Scientist: How does a binder grip a stretch of strands where lysines, charged at the tip but greasy along the stem, sit among small nonpolar residues and a few acids? That is the problem posed by this site on a lipid/polyisoprenoid-binding YceI-like domain-containing protein from Bdellovibrionales.

The target sequence is: MKNFNSKLSVAAFAILFSLLSFSHSGQAQSVEVDVKLTPAGDFVAKTTDVKGQAFMKDNAVMAKDVVVSLKNLKTGIELRDKHTKKHLEVEKYPEVVLVKAVGKEGKGKGKIKLRGKEKVVEGTYKVSSDHKTLDASFPIQLSDFDITGINYMGVGVNDKVTVRIQLPLKELVATTKNSK

The starting nanobody is: EVQLLESGGGEVQPGGSLRLSCAASGFTFSNSDMSWYRQAPGKQREWVSTIYFLGFTFYAESVKGRFTISRDNAKNTLYLQMSSLRAEDTAVYYCAKGNPDDFPLPGDEDSFDYWGQGTLVTVKP

Folding the sequences together gives this model.
């Protein structure tokens, strides 16, 4: 029954998280970036300083002008936080903007403004069972944003990182698809 | 040079069907998002449908269930299969190519960098 207890613990955690989404508090918003180091030392950069939401209609999702502040970005080690923010030039570019995003059938595209550059990224998403939360995952190339040469004690950062974002989701009856 | 050449327009009876084609050249078609727009006389151009290079599709409410957008990347051709045609579908239909450094939201024209000359569809009264 040891595997049974582990499976029940995971299911109970997911259910409790969903119930918290029904409280009158704000919906969870977060960004996590999976950073790989060669040969070892992978870490996750995290922030909850996210403003904005996604919208759903007809089993399609969209978002505009989602803003992520980098000021409280955490990597798990204070010195690494400082070095990461320096490489991102957070004092000059304190925010990352998801300018727009669109998705359907679990696949999507987003336009990200990071460090003063805009790039289109492709990714996947899942909608929570209560339709209140969207979880998206997008790989990005750091070099597309002139983020290069990052080294921690002789260990280099892989150029490809995976961004995971959680947003509140609002289901619409009518038009986010405006005529033109 | 980018070119988009629509064809397949014509006159059709109410309830009839037409298939529009848009032959594309001068760019990597398989990596491009593509849309159909239409413009009836005296009206603003309106969005009809979008197909993303990732394969998913969107439709205006007025055509949902009657029109099907598709593409053939081997032939560099975009299609619009129209069925159950109505008088209000009478318009010039335009093919539009997405900007490779951007992507369209459904209904937004700002992300399209090239447009075809259009093909006229007339649904008889």
């Amino acid at each position: 029954m040891k595997n049974f207890n582990s499976k029940l613990s995971v299911a109970a955690f997911a259910i409790l998280f969903s119930l918290l989404s029904f409280s009158h508090s704000g919906q969870a918003q977060s960004v996590e970036v999976d950073v790989k180091l060669t040969p070892a030392g992978d870490f996750v950069a995290k922030t909850t300083d996210v403003k904005g939401q996604a919208f759903m209609k007809d089993n399609a999702v969209m978002a505009k002008d989602v803003v992520v502040s980098l000021k409280n970005l955490k990597t798990g080690i204070e010195l690494r936080d400082k070095h990461t923010k320096k490489h991102l030039e957070v004092e000059k570019y304190p925010e990352v903007v998801l300018v727009k995003a669109v998705g359907k059938e679990g696949k999507g595209k987003g336009k990200i403004k990071l460090r003063g550059k805009e790039k289109v990224v492709e990714g996947t998403y899942k909608v929570s069972s209560d339709h209140k939360t969207l979880d998206a995952s997008f790989p990005i190339q750091l070099s597309d944003f002139d983020i290069t040469g990052i080294n921690y004690m002789g260990v280099g950062v892989n150029d490809k990182v995976t961004v995971r974002i959680q947003l509140p989701l609002k289901e619409l009856v009518a038009t986010t698809k405006n005529s033109k | 040079e980018v070119q988009l050449l629509e064809s397949g327009g014509g006159e059709v009876q109410p309830g009839g069907s037409l298939r529009l084609s848009c032959a594309a050249s001068g760019f990597t078609f398989s990596n491009s998002d593509m849309s159909w727009y239409r413009q009836a006389p005296g009206k603003q151009r309106e969005w009809v449908s979008t197909i993303y290079f990732l394969g998913f599709t969107f439709y205006a409410e007025s055509v949902k269930g009657r029109f099907t957008i598709s593409r053939d990347n081997a032939k560099n051709t975009l299609y619009l299969q129209m069925s159950s045609l109505r008088a209000e579908d009478t318009a010039v239909y335009y093919c539009a190519k997405g900007n490779p450094d951007d992507f369209p939201l459904p209904g937004d024209e700002d992300s399209f960098d090239y447009w075809g000359q259009g093909t006229l569809v007339t649904v008889k009264p």

Colleague: The structures and binding effects here are all computed, and it would take experiments to confirm them. Numbering runs sequentially along each chain, without an antibody scheme. Each mutant is compared with the parent sequence, meaning the best design so far.

Scientist: True or false: compared with the parent sequence, F103V with S111A changes binding very little.

Colleague: False; predicted binding improves greatly, and both swaps are carried forward. In the binder's CDR3, Phe103 lies against target residues 100 to 102, 109 to 111 and Val120. Val103 keeps most of that contact, including the backbone hydrogen bond to target Lys100, while Ala111 gives up serine's hydrogen bond to that lysine. The binder shifts, bringing its Phe56 against target Val102. A smaller residue at 103 may let it settle better, but neither swap can be credited alone.

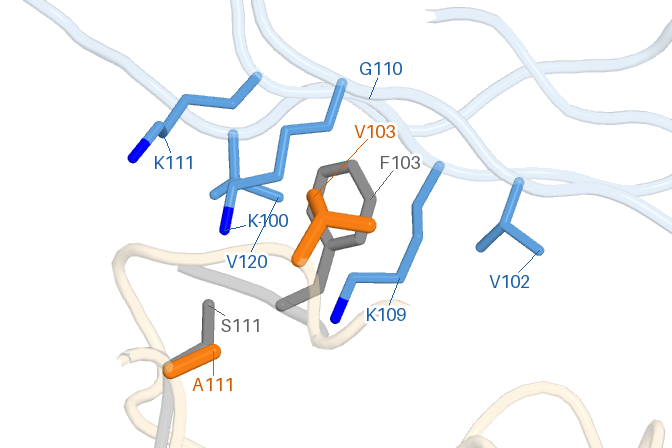
F103V and S111A near target Lys100, Val102 and Lys111, with the old binder overlaid on the new pose, old side chains gray, new ones orange and target residues blue. Here and below, any dashes link polar atoms that lie close in one sampled model; the discussion ignores those that don't recur across predictions.

Scientist: Does the D102V mutant bind less well than the parent sequence?

Colleague: Yes, it is predicted to bind less well, so Asp102 stays. This CDR3 aspartate forms salt bridges with target Lys100 and Lys111. Valine finds no lasting contact, and the binder moves. The lysines here seem to need a countercharge more than a greasy neighbour.

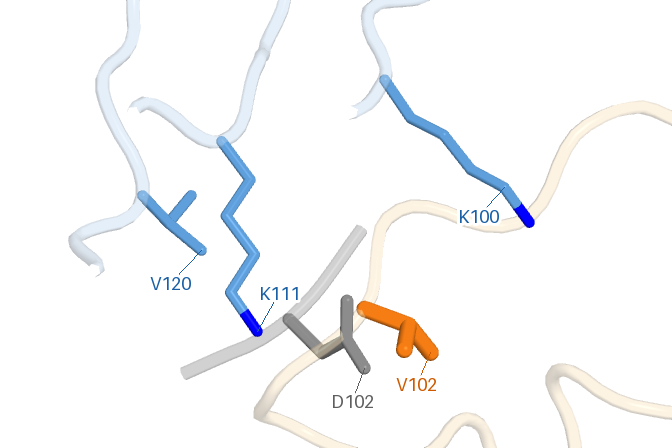
D102V with target Lys100, Lys111 and Val120.

Scientist: Tell me if L105R compromises binding.

Colleague: Yes, predicted binding is badly compromised, and the swap is dropped. Leu105 in CDR3 rests against target Lys100. Arginine keeps that contact and reaches target Met62, but brings its positive charge close to the target's Lys64. Repulsion probably outweighs the added packing.

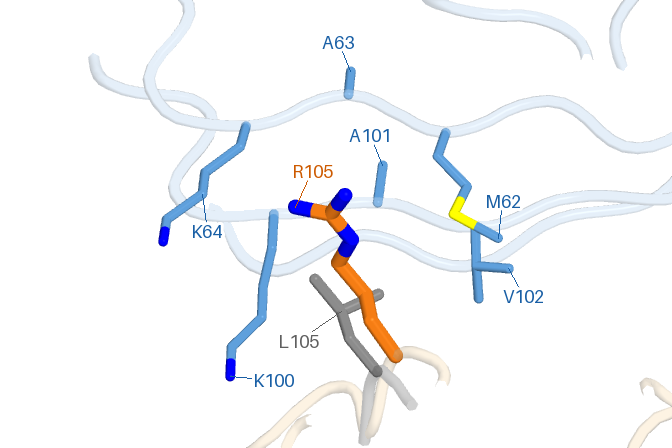
L105R with target Met62, Lys64 and Lys100.

Scientist: Is P106I likely to make the binder stickier toward the target?

Colleague: No, it is expected to be less sticky, so proline stays. Pro106 in CDR3 sits against target Met62, whereas isoleucine only grazes it and the binder changes position. Proline restricts the backbone, so it may also hold the loop in a shape that fits.

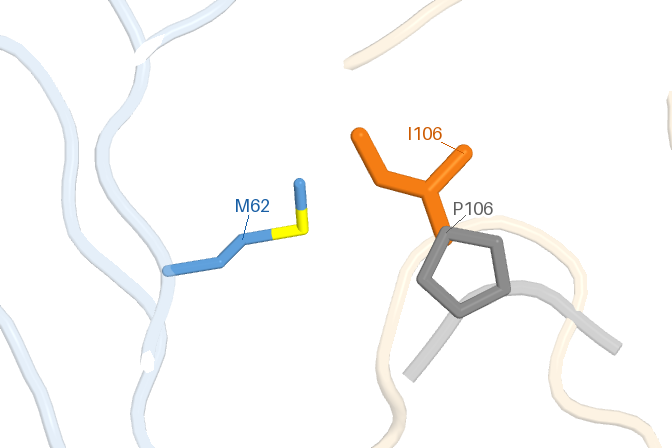
P106I with target Met62.

Scientist: How should the mutant with L54Y and D102I rank against the parent sequence?

Colleague: Far below it in predicted binding, and neither swap is kept. In the parent, Leu54 of CDR2 contacts target Lys107 and Gly108, while Asp102 pairs with target Lys100 and Lys111. The mutant cannot be placed reliably, so its contacts are unknown. Losing the acid plausibly hurts, as with D102V, but tyrosine's share cannot be separated out.

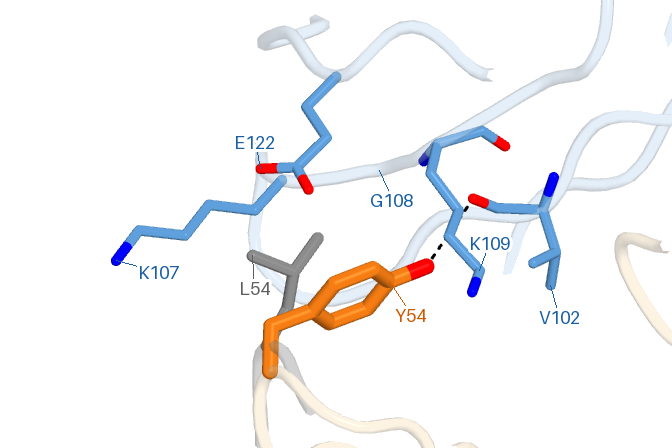
L54Y with target Lys107, Gly108, Lys109 and Glu122.

Scientist: True or false: L54Q changes binding very little.

Colleague: True, as modelled, and the parent sequence stands. Glutamine only brushes target Lys107 and Gly108, where leucine packs, along with nearby Lys109 and Glu122. That suggests leucine's packing contributes little in this parent.

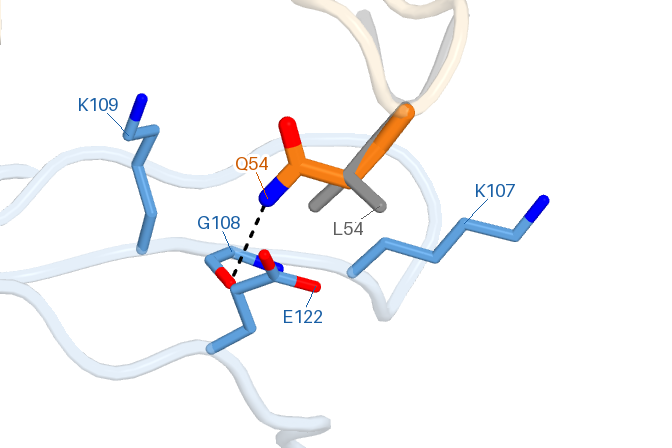
L54Q with target Lys107, Gly108, Lys109 and Glu122.

Scientist: Does the F53R mutant bind less well than the parent sequence?

Colleague: No, it is predicted to bind better, and it becomes the parent. Phe53 in CDR2 lies against target Lys109 and Glu122. Arginine keeps the contact with Glu122 and adds a salt bridge to it, which probably explains the gain. Binder Asp33 also gains packing against target Lys109, and binder Leu54 against Glu122. Even on a lysine-rich surface, a positive charge can suit a position that faces an acid.

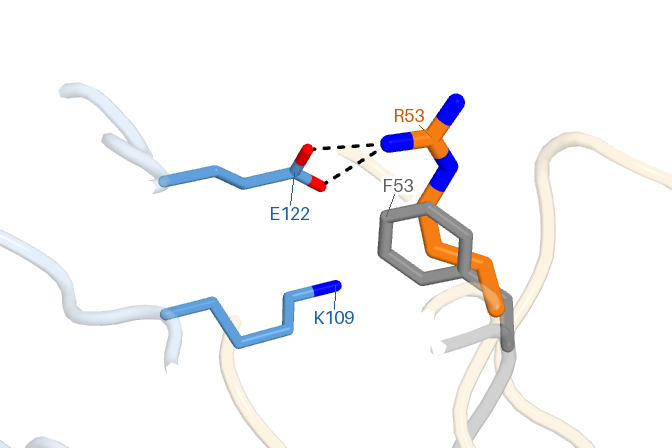
F53R with target Lys109 and Glu122.

Scientist: Tell me if D33K compromises binding.

Colleague: Yes, severely in the prediction, so Asp33 stays. This CDR1 aspartate nestles against target Lys109 and forms a salt bridge with it. No dependable arrangement emerges for the mutant, but the likely trouble is that an attractive pair becomes one lysine facing another.

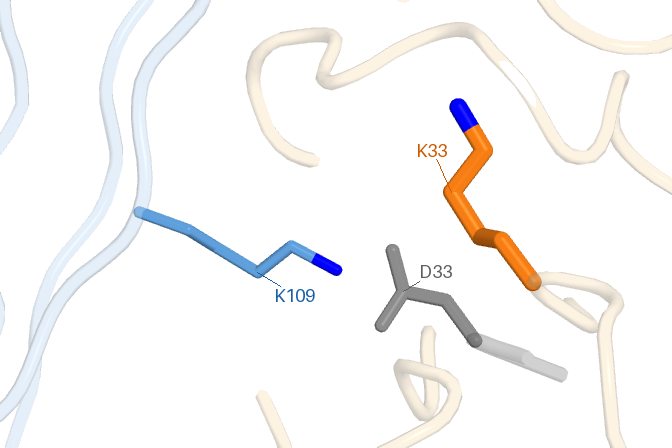
D33K with target Lys109.

Scientist: Is R53Q together with L54R likely to make the binder stickier?

Colleague: No, it is modelled as less sticky, and both swaps are set aside. Binder Gln53 loses the salt bridge and hardly reaches target Glu122. Binder Arg54 still lies against target Lys107, but trades the backbone hydrogen bond there for hydrogen bonds to the backbone of target Gly108 and Gly123. An arginine one position along apparently cannot replace the charge pair, though either swap could contribute to the loss.

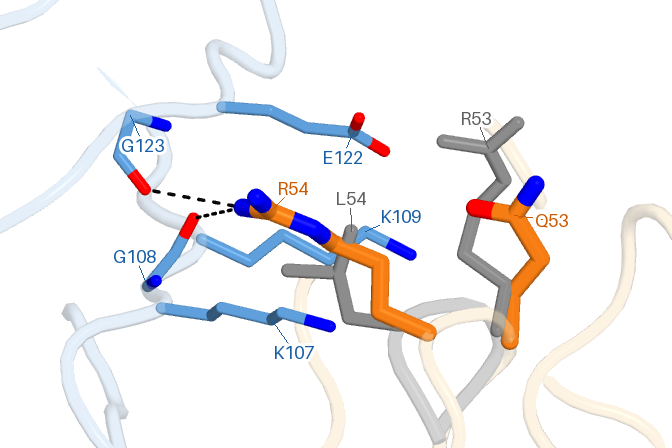
R53Q and L54R with target Lys107, Gly108, Glu122 and Gly123.

Scientist: How should the L105F mutant rank against the parent sequence?

Colleague: Level with it in computed binding, so leucine remains. Phenylalanine keeps the contact with target Lys100 and extends to the target's Met62 and Lys64, while binder Asp33 loses some packing. Touching more residues brings no evident benefit. Since a bulky ring is tolerated, charge looks a likelier cause than size for the L105R result.

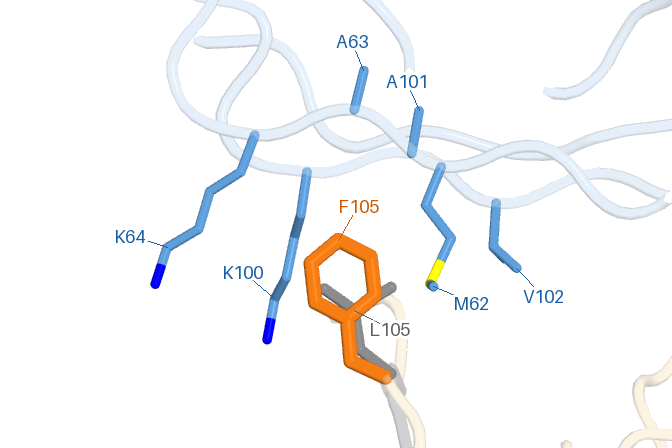
L105F with target Met62, Lys64 and Lys100.

Scientist: True or false: F56Y changes binding very little.

Colleague: False; predicted binding deteriorates, and Phe56 stays. This CDR2 ring covers target Val102, Gly103 and Lys104. Tyrosine contacts target Lys104 and Lys107 instead, and binder Leu54 loses its backbone hydrogen bond to Lys107. The added hydroxyl may keep the ring from lying over the flat patch that a glycine leaves in a strand.

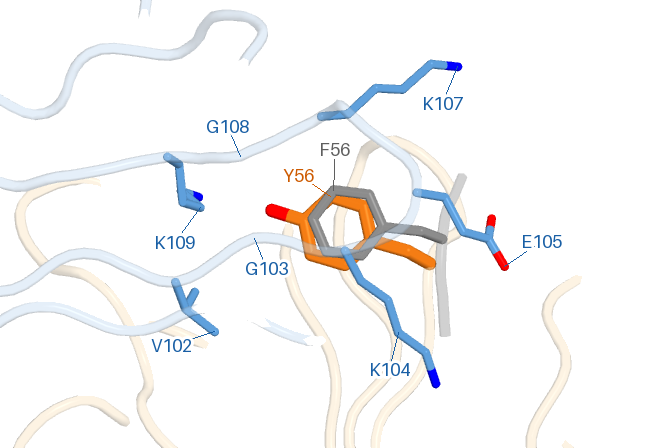
F56Y with target Val102, Gly103, Lys104 and Lys107.

Scientist: Does the F58L mutant bind less well than the parent sequence?

Colleague: No, it is computed to bind better, and Leu58 is carried forward. Phe58 in CDR2 contacts target Ala60, Met62, Val102 and Lys104, all of which leucine merely skims. Binder Leu105 gains contact with target Val102. Perhaps the ring crowds the interface, but the contacts alone don't explain the improvement.

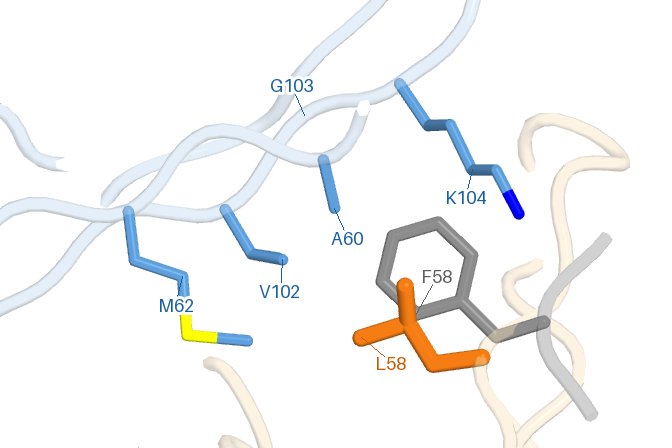
F58L with target Ala60, Met62, Val102 and Lys104.

Scientist: Tell me if F56L compromises binding.

Colleague: Yes, predicted binding falls sharply, so the parent is unchanged. Leucine still meets target Gly103 and Lys104 but loses Val102. The backbone hydrogen bonds from binder Leu54 to target Lys107 and from binder Val103 to target Lys100 also disappear. Being hydrophobic seems insufficient here; phenylalanine's broad, flat shape may help seat both loops.

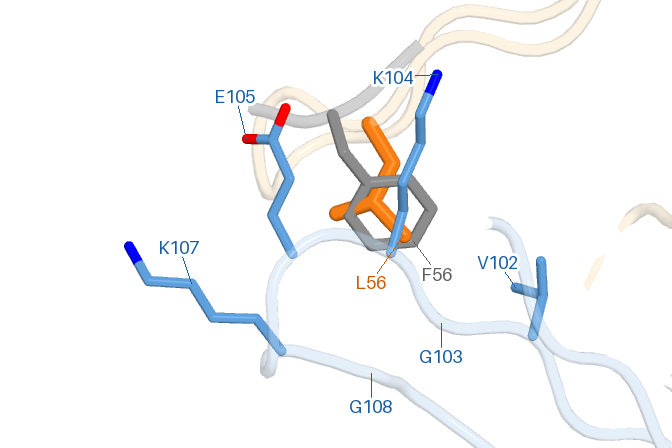
F56L with target Val102, Gly103 and Lys104.

Scientist: Is P104S together with F112L likely to make the binder stickier?

Colleague: No, binding is expected to stay about the same, and neither swap is adopted. Neither CDR3 position makes sustained contact with the target, before or after. Binder Val103 gains packing against target Lys100 and Val102 but loses its backbone hydrogen bond and its contact with target Val120, changes that may roughly cancel.

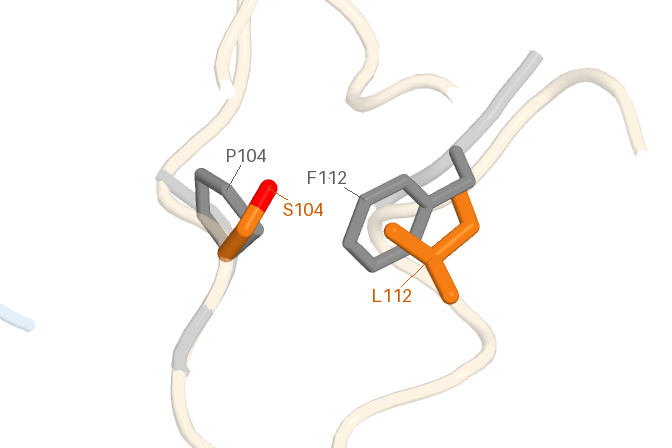
P104S and F112L, with no target residue near enough to be drawn.

Scientist: How should the V103A mutant rank against the parent sequence?

Colleague: About level in the prediction, and valine stays. Alanine still touches target Lys109 and Gly110, but loses Lys111, Val120 and the backbone hydrogen bond to Lys100. Those interactions appear dispensable, so losing that same hydrogen bond is unlikely to explain F56L by itself.

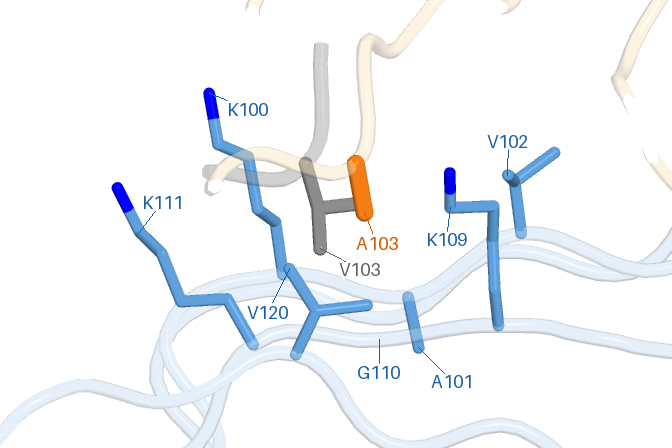
V103A with target Lys100, Lys109, Gly110, Lys111 and Val120.

Scientist: True or false: L54S with V103Q changes binding very little.

Colleague: False; modelled binding deteriorates greatly, and both swaps are dropped. In the parent, Leu54 lies along target Lys107, Gly108 and Glu122, and Val103 along target Lys109 to Lys111 and Val120. The mutant's placement is too uncertain to read contacts from. Since L54Q and V103A are tolerated, a longer polar side chain at 103 is a reasonable suspect, but serine or the combination could be responsible.

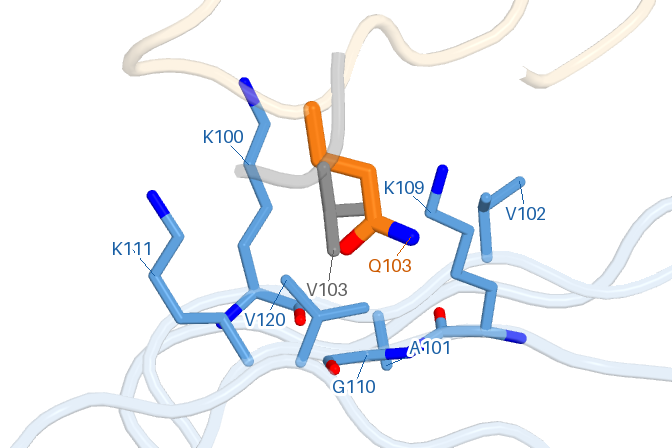
V103Q with target Lys109, Gly110, Lys111 and Val120.

Scientist: Does the F56E mutant bind less well than the parent sequence?

Colleague: Yes, far less well by prediction, so Phe56 is retained. Glutamate gives up the ring's packing across target Val102 to Lys104 and makes only glancing contact with Lys104 and Lys107. The binder shifts and loses backbone hydrogen bonds to target Lys107 and Lys100. Nearby lysines apparently don't make an acid useful where the surface suits a nonpolar ring.

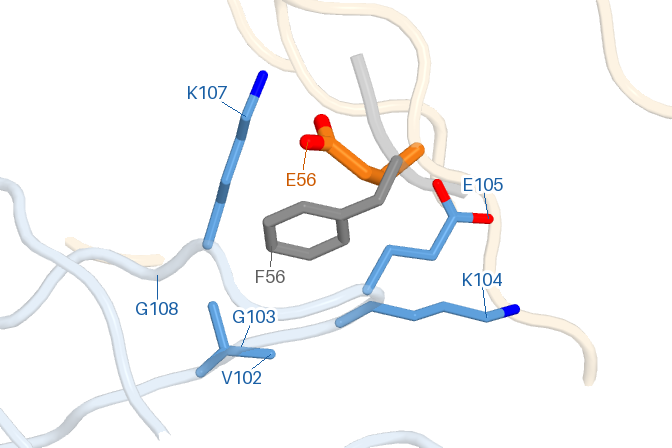
F56E with target Val102, Gly103, Lys104 and Lys107.

Scientist: Which design ranks highest overall?

Colleague: The one carrying F53R, F58L, F103V and S111A. It is predicted to bind far better than the starting nanobody, and its interface is modelled with confidence.

Its sequence is: EVQLLESGGGEVQPGGSLRLSCAASGFTFSNSDMSWYRQAPGKQREWVSTIYRLGFTLYAESVKGRFTISRDNAKNTLYLQMSSLRAEDTAVYYCAKGNPDDVPLPGDEDAFDYWGQGTLVTVKP

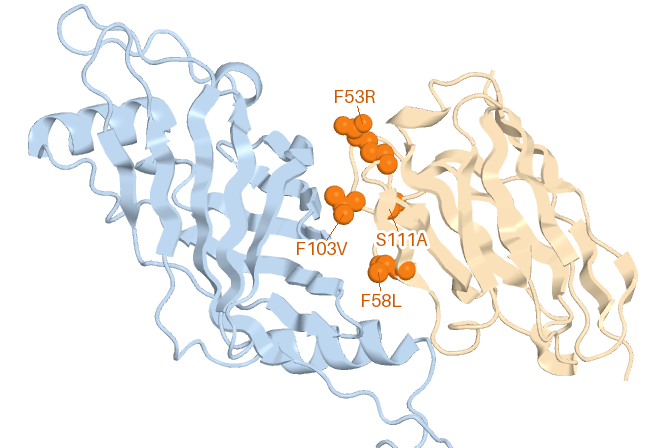
The whole final complex, with the target pale blue, the binder pale orange and side chains that differ from the start as orange spheres.

Scientist: So what does this target want from a binder?

Colleague: The predictions favor charges matched to particular partners: binder Asp33 with target Lys109, binder Asp102 with target Lys100 and Lys111, and binder Arg53 with target Glu122. They also favor phenylalanine at binder position 56, over target Val102 to Lys104, and proline at 106, against target Met62.

Elsewhere on the binder, modest size seems enough. Leucine is preferred to phenylalanine at 58, valine or alanine serves at 103, and leucine does as well as phenylalanine at 105. Position 54 accepts leucine or glutamine. The predictions argue against positive charge at 33 or 105, removing the acid at 102, moving the arginine from 53 to 54, pairing Ser54 with Gln103, and replacing Phe56, even with something as similar as tyrosine.